The target is a bacterial lipoyl-binding domain-containing protein, possibly just one domain of it: MGRVALEGAALSLRAPMPGLVLRVLVAEGEQVHPGRPLVVIEAMKMENELRAAGAGLVRRVLVAPGDAVEKGALLVELGPGAR

The starting binder is an antibody Fv: VH: QVQLVQSGAEVKKPGSSVKVSCKASGGSLTYYNVGWVRQAPGQGLEWVGSVFYLVDQANYARKFQGRVTITADKSSNIAYMELTSLRFEDTAVYYCARIGTRNPYSSEYDARHGLDVWGQGTTVTVSS VL: QSALTQPPSASGSPGQSVTISCTGTYNDIGYNDYVSWYQQHAGKVPKLMIFEVSKRPSGVPDRFSGSKSGNTASLTVSGLQAEDEADYYCSSRVGSTTLYVFGGGTKLTVL

In silico complex, binder last:
């Protein structure tokens, strides 16, 4: 049985905690590898650098500097890599 | 409750500059973006740009790139918009407005991604 | 050249409903859900009526509602009242930027 390609969506970056977006380090259309820094949030007065968990193509960036995010909020949507 | 109070009306000659201030009272702008919107007489609303107070980082609409500077003074709770090389078509009311967010250090909820608090507007008239 | 297209005018009688459209590109409206609507009475400061497509700020009556389908957002004003006569502007955040764009505005007349 073939699976619908949800691989990038499953690797999409979500906020691990509530925070305030300080910087966005990627743009739509970029190919990213595991460990690539994507977004910096401020939580509990500390900067938290959020990184890609896997490879993918950045399809959308849903946040910008100054945005408040809840735990689980979608920050960067990843799609299937290299087509 | 946060209020935004802008500096007074200005009459300027073509080629000069104007700097409009926007002071918040009743709350801090530290964790917010502040946007600037203008409205020429009889016309619609037009985005100029914004600044994120916490890091004093601005972004400008393409139409204004090179002529506008938007800054934030976090310690005084004031944002500024400076527009240079003024032209007759820059005659407008200039508004500052807070872009709603949820401050992670506050329990208050805002209208996220909307301009939820507006200044009273500053009329800038460019005439010779 | 407005990035968002609105009809220049709309009208309705008291008690009726009116819908104002706001159309843009995928990057203007379809990309995210950061559409807002503003009401402006003559000589007054704009007031936020709808944010995040369909949410109402505190104090905005529920006869104001918003929706989005594809690259078109809509504001519906039901149960029209005389005080609803104003200019209405849609706005959206563009793509992954901190830039906003406005529609050209719609003058709503209550007949």
């Amino acid at each position: 049985m073939g699976r619908v390609a949800l691989e990038g969506a499953a690797l999409s970056l979500r906020a691990p905690m509530p925070g305030l977006v300080l910087r966005v380090l990627v743009a739509e259309g970029e190919q990213v590898h595991p460990g690539r820094p994507l977004v910096v949030i401020e939580a509990m007065k500390m900067e938290n650098e959020l990184r890609a968990a896997g490879a993918g193509l950045v399809r959308r960036v849903l946040v910008a500097p100054g945005d408040a995010v809840e735990k689980g909020a979608l920050l960067v949507e990843l799609g299937p890599g290299a087509r | 409750q946060v209020q935004l109070v802008q500096s007074g009306a200005e009459v300027k000659k073509p080629g000069s500059s104007v700097k409009v201030s926007c002071k918040a009272s009743g709350g801090s702008l530290t964790y917010y973006n502040v946007g600037w919107v203008r409205q020429a007489p009889g016309q619609g609303l037009e985005w100029v740009g914004s600044v994120f107070y916490l890091v004093d980082q601005a972004n400008y609409a393409r139409k204004f790139q090179g002529r506008v500077t938007i800054t934030a003074d976090k310690s005084s709770n004031i944002a500024y918009m400076e527009l240079t090389s003024l032209r007759f078509e820059d005659t407008a009311v200039y508004y500052c407005a807070r872009i709603g967010t949820r401050n992670p250090y506050s329990s208050e909820y805002d209208a996220r991604h909307g301009l939820d608090v507006w200044g009273q507007g500053t009329t800038v008239t460019v005439s010779s | 050249q407005s990035a968002l297209t609105q009809p220049p005018s709309a009208s309705g009688s008291p008690g009726q409903s009116v819908t104002i459209s706001c159309t843009g590109t995928y990057n203007d409206i379809g990309y995210n859900d950061y559409v807002s609507w503003y009401q402006q009475h003559a000589g007054k400061v704009p007031k936020l009526m709808i944010f995040e497509v369909s949410k109402r700020p505190s104090g905005v009556p529920d006869r104001f509602s918003g929706s989005k389908s594809g690259n078109t957002a809509s504001l519906t004003v039901s149960g029209l009242q005389a005080e609803d006569e104003a200019d209405y502007y849609c706005s959206s955040r563009v793509g992954s930027t901190t830039l906003y764009v406005f529609g050209g505005g719609t003058k709503l007349t209550v007949l």

The site spans strand residues Leu20 to Leu22, Glu42, Arg60, Val61 and Gly66 to Ala68, together with neighboring loops. Binder residues carry H: or L: for the heavy or light chain, while target residues have no prefix. Numbering is sequential along each chain, not by an antibody scheme. Every structure and binding effect described here is computed, not measured. Each candidate is built on and compared with the template, the best design so far.

We begin with L:Y31R + L:Y34K in CDR-L1. L:Tyr31 rests on Arg60 and hydrogen-bonds to it and to the Val61 backbone, while L:Tyr34 bonds to the Leu62 backbone. Following these mutations, the binder is predicted to bind more strongly. L:Arg31 keeps the Val61 bond and forms a salt bridge with Glu28, whereas L:Lys34 finds no lasting partner. The new charge pair is a likely cause, though the mutations are not tested separately. Both enter the template.

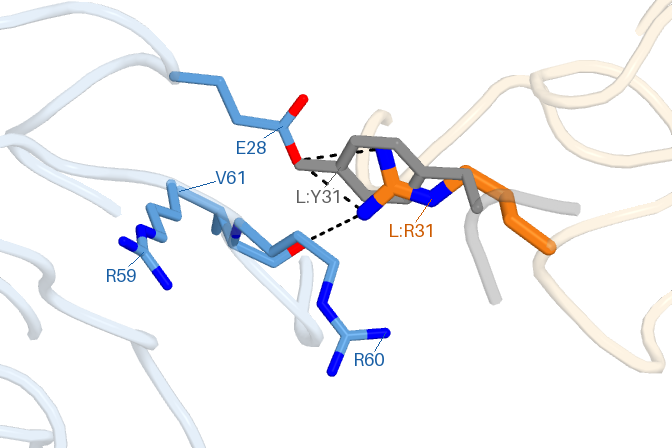
L:Y31R near Glu28, Arg60 and Val61, with the old side chain gray, the new one orange and target residues blue. Throughout, dashed lines are the polar contacts of just the one model drawn; the discussion ignores those that don't recur across predictions.

L:R93G changes a CDR-L3 arginine that pairs with Asp67. Carrying it, the binder forms a weaker predicted interaction than the template. Glycine makes no stable contact, so the lost salt bridge probably accounts for the drop.

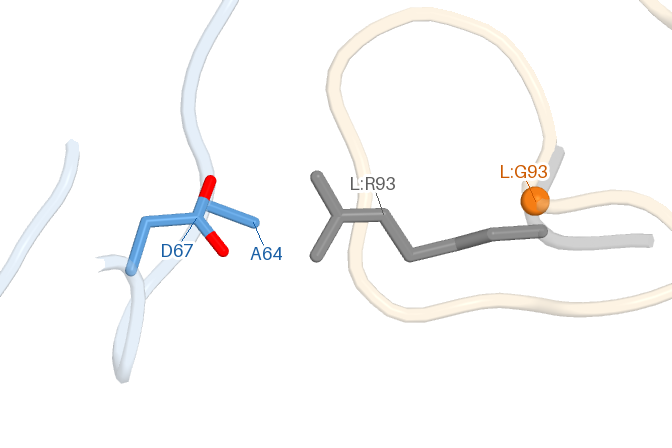
L:R93G beside Ala64 and Asp67.

H:N33V replaces a CDR-H1 asparagine that hydrogen-bonds to the Pro65 backbone. Should it be adopted, the target is expected to be held about equally tightly. Valine only grazes Pro65 and Gly66, suggesting that the bond adds little. Ties leave the template unchanged.

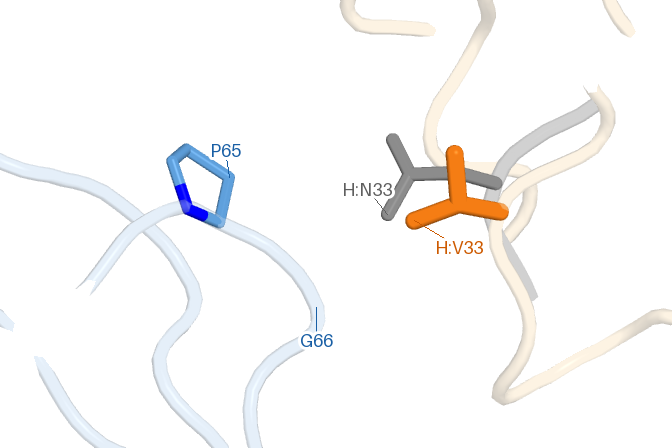
H:N33V beside Pro65 and Gly66.

H:F52V + H:L54Y alters CDR-H2, where H:Phe52 covers Leu20, Leu22, Pro65 and Gly66, and H:Leu54 brushes Leu20, Leu22 and Glu42. According to the prediction, this variant binds worse. H:Val52 retains only Pro65, while H:Tyr54 lies against Leu22 and Glu42. The tyrosine may not make up for the nonpolar surface that the phenyl ring covered.

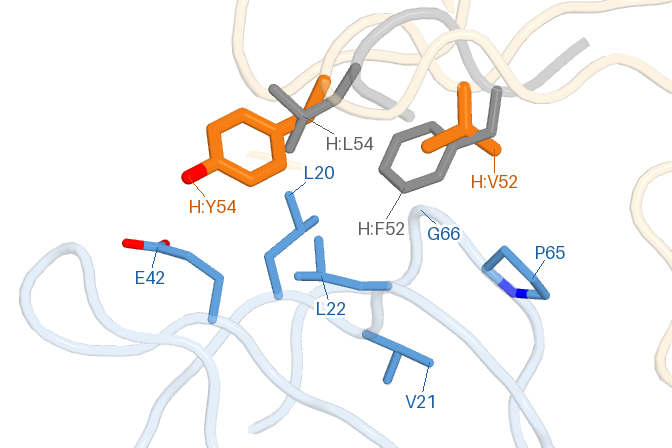
H:F52V + H:L54Y with Leu20, Leu22, Glu42, Pro65 and Gly66.

H:Y31A + H:L54I replaces a tyrosine resting on Leu20 and that same loosely engaged leucine. Predicted binding deteriorates. Alanine hardly reaches Leu20, and isoleucine stays peripheral. Lost ring packing is a plausible cause, although either mutation could contribute.

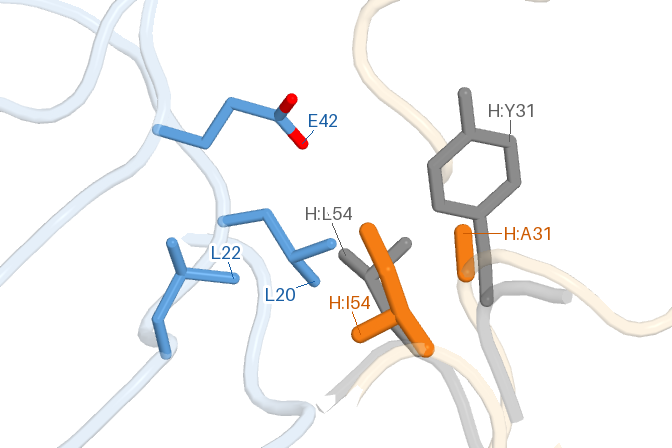
H:Y31A + H:L54I with Leu20, Leu22 and Glu42.

L:S96A + L:T98K takes us to CDR-L3, where L:Ser96 sits against Val61 and L:Thr98 skims Ala64 and Pro65. Following these mutations, modelled binding is weaker. Yet alanine contacts Glu28 and Val61, and lysine reaches Ala64, the Pro65 backbone and the charge of Asp67. L:Arg31 does lose its Val61 bond, but the contacts offer no clear explanation.

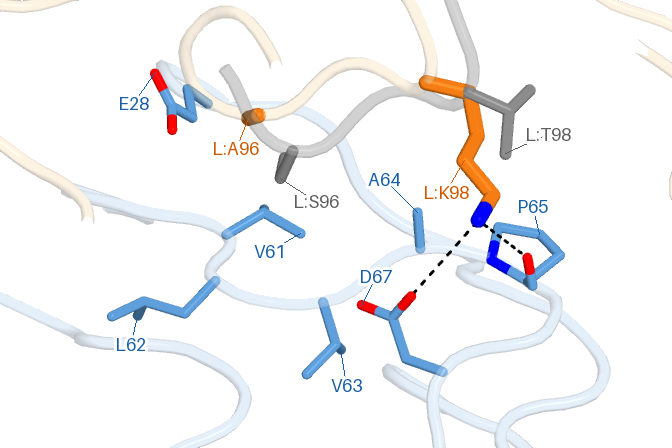
L:S96A + L:T98K near Glu28, Val61, Ala64, Pro65 and Asp67.

H:L54N puts a polar group in place of the leucine bordering Leu20, Leu22 and Glu42. Carrying it, the binder forms a predicted interaction that roughly matches the template's. Asparagine only brushes Leu22, and H:Tyr31 and H:Tyr105 gain hydrogen bonds to Glu42. Leucine itself seems dispensable here.

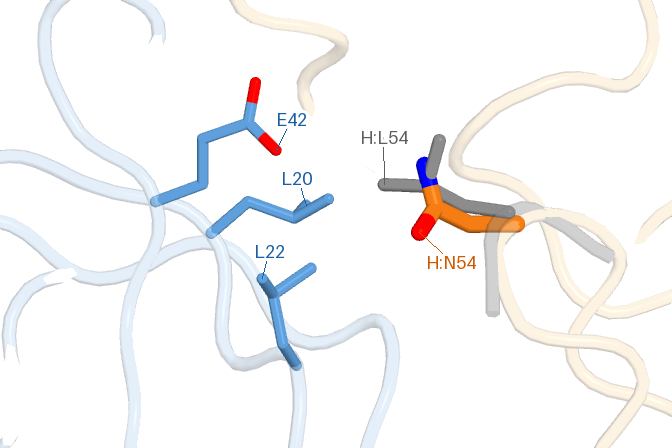
H:L54N with Leu20, Leu22 and Glu42.

H:F52Y + H:R102M adds a hydroxyl to the ring over Leu20, Leu22, Pro65 and Gly66, and replaces a CDR-H3 arginine paired with Glu70. Should both be adopted, the target is expected to be held more weakly. H:Tyr52 no longer packs against Leu20, and methionine trades the salt bridge for contact with Ala68. The hydroxyl may suit this nonpolar patch poorly, but the two effects cannot be separated.

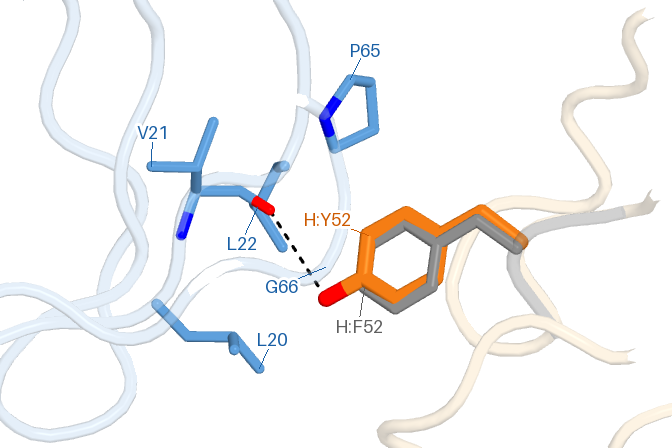
H:F52Y with Leu20, Leu22, Pro65 and Gly66.

L:R31N + L:S96W changes the arginine bonded to Glu28 and Val61, and the serine against Val61. According to the prediction, this variant binds worse. Asparagine keeps neither bond, while tryptophan lies against Glu28 and Val61. The added bulk probably cannot replace the charge pair.

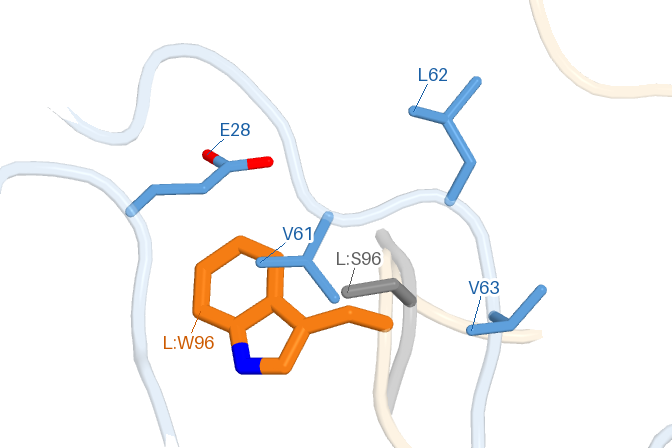
L:S96W near Glu28 and Val61.

H:F52M + L:R31M places methionine at both the Leu20 and Leu22 patch and the position paired with Glu28. Predicted binding deteriorates sharply. No reliable pose emerges, so new contacts cannot be described. Losing a ring and a salt bridge together may leave too little to orient the binder.

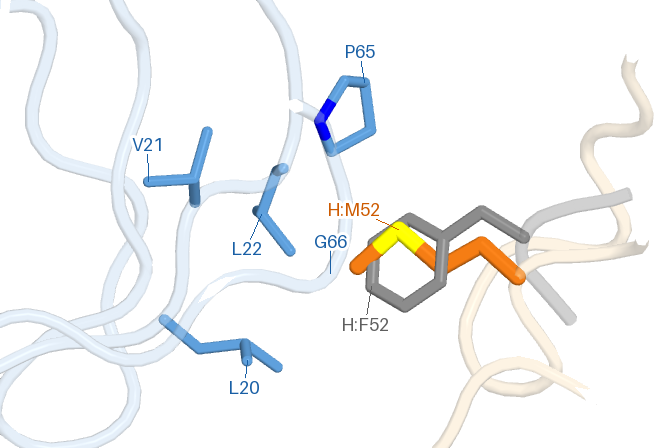
H:F52M with Leu20, Leu22, Pro65 and Gly66.

H:T101N + H:P104E alters CDR-H3, where the threonine bonds to the Gly66 backbone and the proline has no stable contact in this template. Following these mutations, the binder is predicted to bind about as strongly as before. Asparagine keeps the bond and rests on Ala68, while glutamate finds no partner. Either small polar side chain appears to serve at H:101.

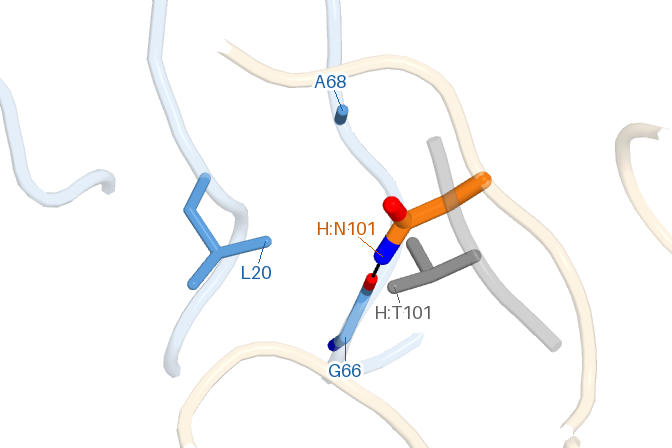
H:T101N with Leu20, Gly66 and Ala68.

H:T101N + H:R102F again changes the threonine bonded to Gly66, now with the arginine paired with Glu70. Carrying both, the binder forms a computed interaction comparable to the template's. Asparagine bonds to the Gly66 and Ala68 backbones, and phenylalanine lies across Ala68, Val69 and Glu70. These gains may offset the salt bridge, or it may matter little.

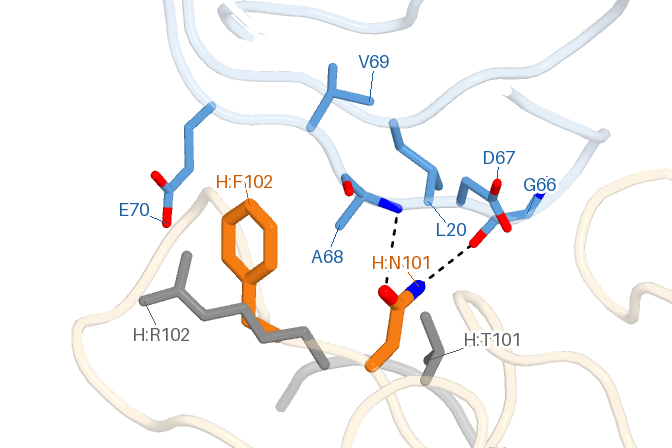
H:T101N + H:R102F along Gly66 to Glu70.

H:F52I changes only the ring that covers Leu20, Leu22, Pro65 and Gly66. Should it be adopted, the target is expected to be held more weakly. Isoleucine reaches just Pro65, and H:Asn33 loses its backbone bond. This isolates H:52 and suggests that hydrophobicity is not enough without the ring's breadth.

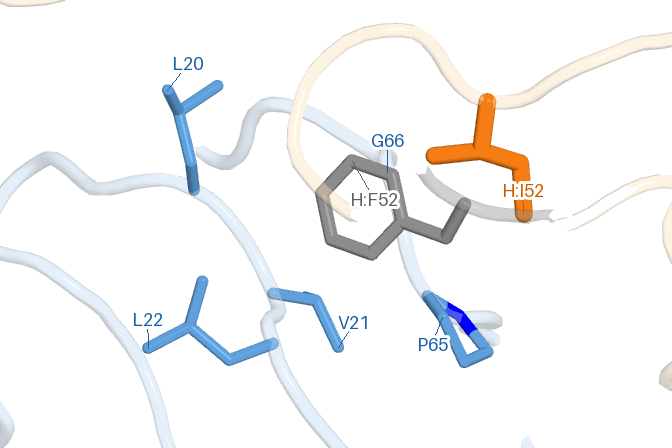
H:F52I with Leu20, Leu22, Pro65 and Gly66.

H:L54M replaces the leucine in light contact with Leu20, Leu22 and Glu42. According to the prediction, the variant binds much like the template. Methionine settles against Leu22, but that extra nonpolar contact apparently adds little.

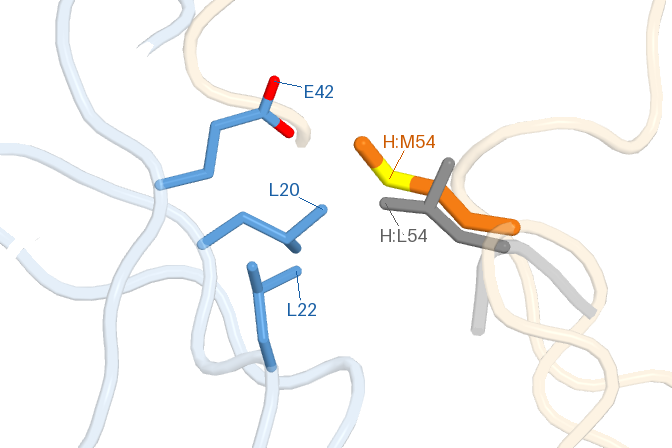
H:L54M with Leu20, Leu22 and Glu42.

H:Y53L changes a CDR-H2 tyrosine that has no persistent contact with the target. Predicted binding improves. Leucine makes no such contact either, but H:Gln57 now rests on Pro65 and H:Arg112 bonds to the Ala68 backbone. The effect is presumably indirect, perhaps through the positioning of the loops. H:Leu53 joins the template.

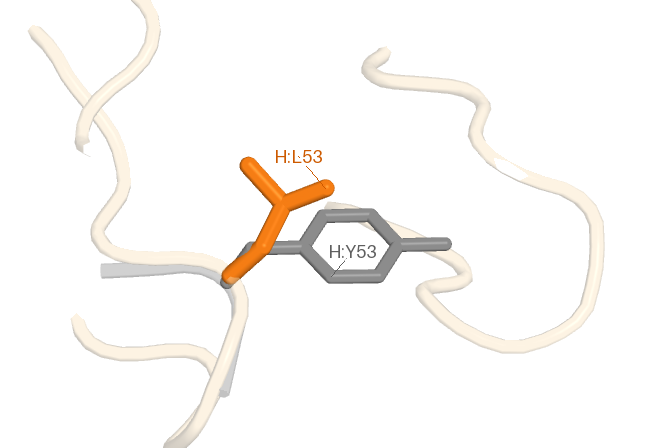
H:Y53L, with no target residue close enough to be drawn.

H:N33T + H:Q57A replaces two partners of Pro65, one bonding to its backbone and one packing against it. Following these mutations, modelled binding is about as strong as before. Threonine only grazes Pro65 and Gly66, and alanine loses contact. H:Thr101 gives up its Gly66 bond, while H:Tyr105 gains one to Glu42. Neither original side chain seems essential.

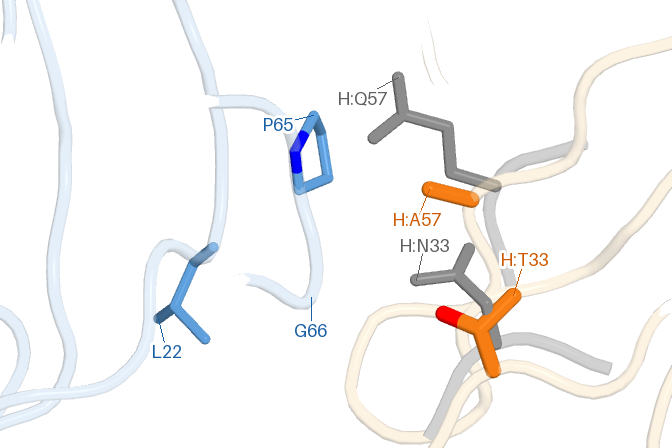
H:N33T + H:Q57A with Leu22, Pro65 and Gly66.

H:P104I + L:T97F changes two residues that merely brush Ala68 and Ala64, respectively. Carrying both, the binder forms a weaker predicted interaction. Isoleucine meets Gly19, and phenylalanine still only skims Ala64. H:Gln57 leaves Pro65, and L:Arg31 comes close to the like charge of Arg60. Repulsion may contribute, though neither mutation can be singled out.

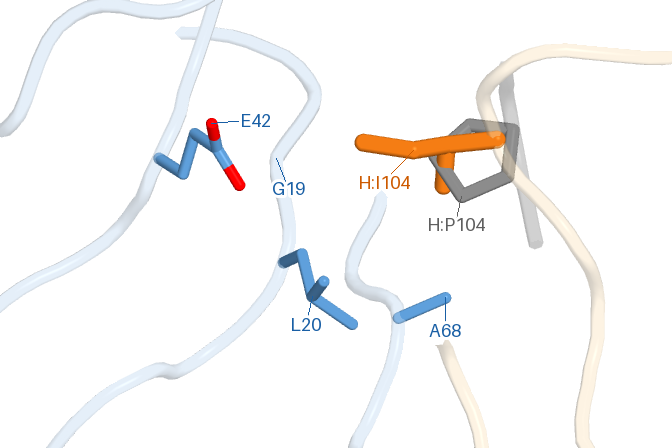
H:P104I with Gly19, Leu20, Glu42 and Ala68.

H:L54H + H:D56G replaces the leucine, which in this template rests on Leu22, and an aspartate with no lasting target contact. Should both be adopted, the target is expected to be held more tightly. Histidine packs against Glu42 and hydrogen-bonds to it, and H:Tyr105 also gains a bond to Glu42. A polar ring plausibly suits this acidic edge. Glycine makes no contact, but it might ease the loop's turn or help by removing a negative charge, so the credit stays with the pair. Both are kept.

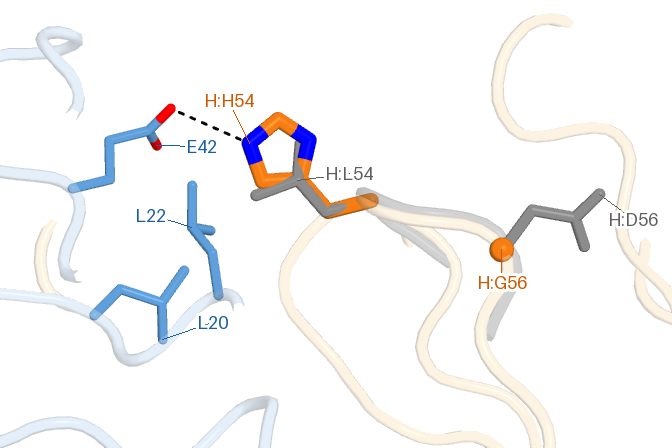
H:L54H + H:D56G with Leu20, Leu22 and Glu42.

The best design carries L:Y31R + L:Y34K + H:Y53L + H:L54H + H:D56G. It has a confidently modelled interface and is predicted to bind far better than the starting Fv: VH: QVQLVQSGAEVKKPGSSVKVSCKASGGSLTYYNVGWVRQAPGQGLEWVGSVFLHVGQANYARKFQGRVTITADKSSNIAYMELTSLRFEDTAVYYCARIGTRNPYSSEYDARHGLDVWGQGTTVTVSS VL: QSALTQPPSASGSPGQSVTISCTGTYNDIGRNDKVSWYQQHAGKVPKLMIFEVSKRPSGVPDRFSGSKSGNTASLTVSGLQAEDEADYYCSSRVGSTTLYVFGGGTKLTVL

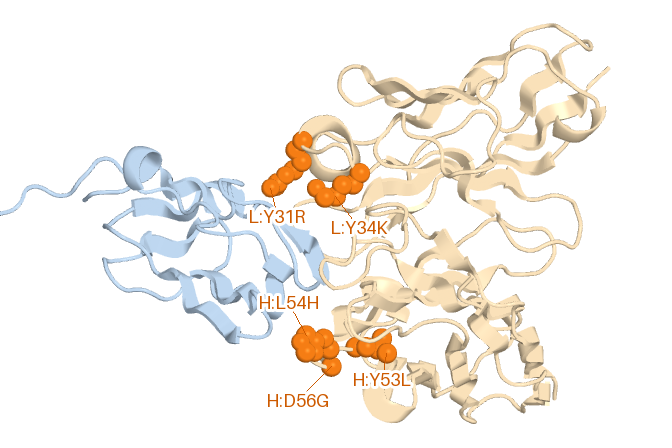
The final complex, with the target pale blue, the binder pale orange and side chains that differ from the start as orange spheres.

For this target, the predictions favor phenylalanine at H:52 over the patch formed by Leu20, Leu22, Pro65 and Gly66, and arginine at L:93 opposite Asp67. Both are supported by single mutations. Combined mutations also point to arginine at L:31 for Glu28, tyrosine at H:31 against Leu20, and histidine at H:54 for Glu42, accompanied by glycine at H:56. Leucine is favored over tyrosine at H:53, apparently indirectly. A small polar residue at H:101 can bond to the backbone of Gly66 and Ala68, while H:33 and H:57 tolerate some change. The predictions argue against replacing the H:52 ring with an aliphatic side chain, removing either of those light-chain arginines, or assuming that extra contacts from CDR-L3 will tighten binding.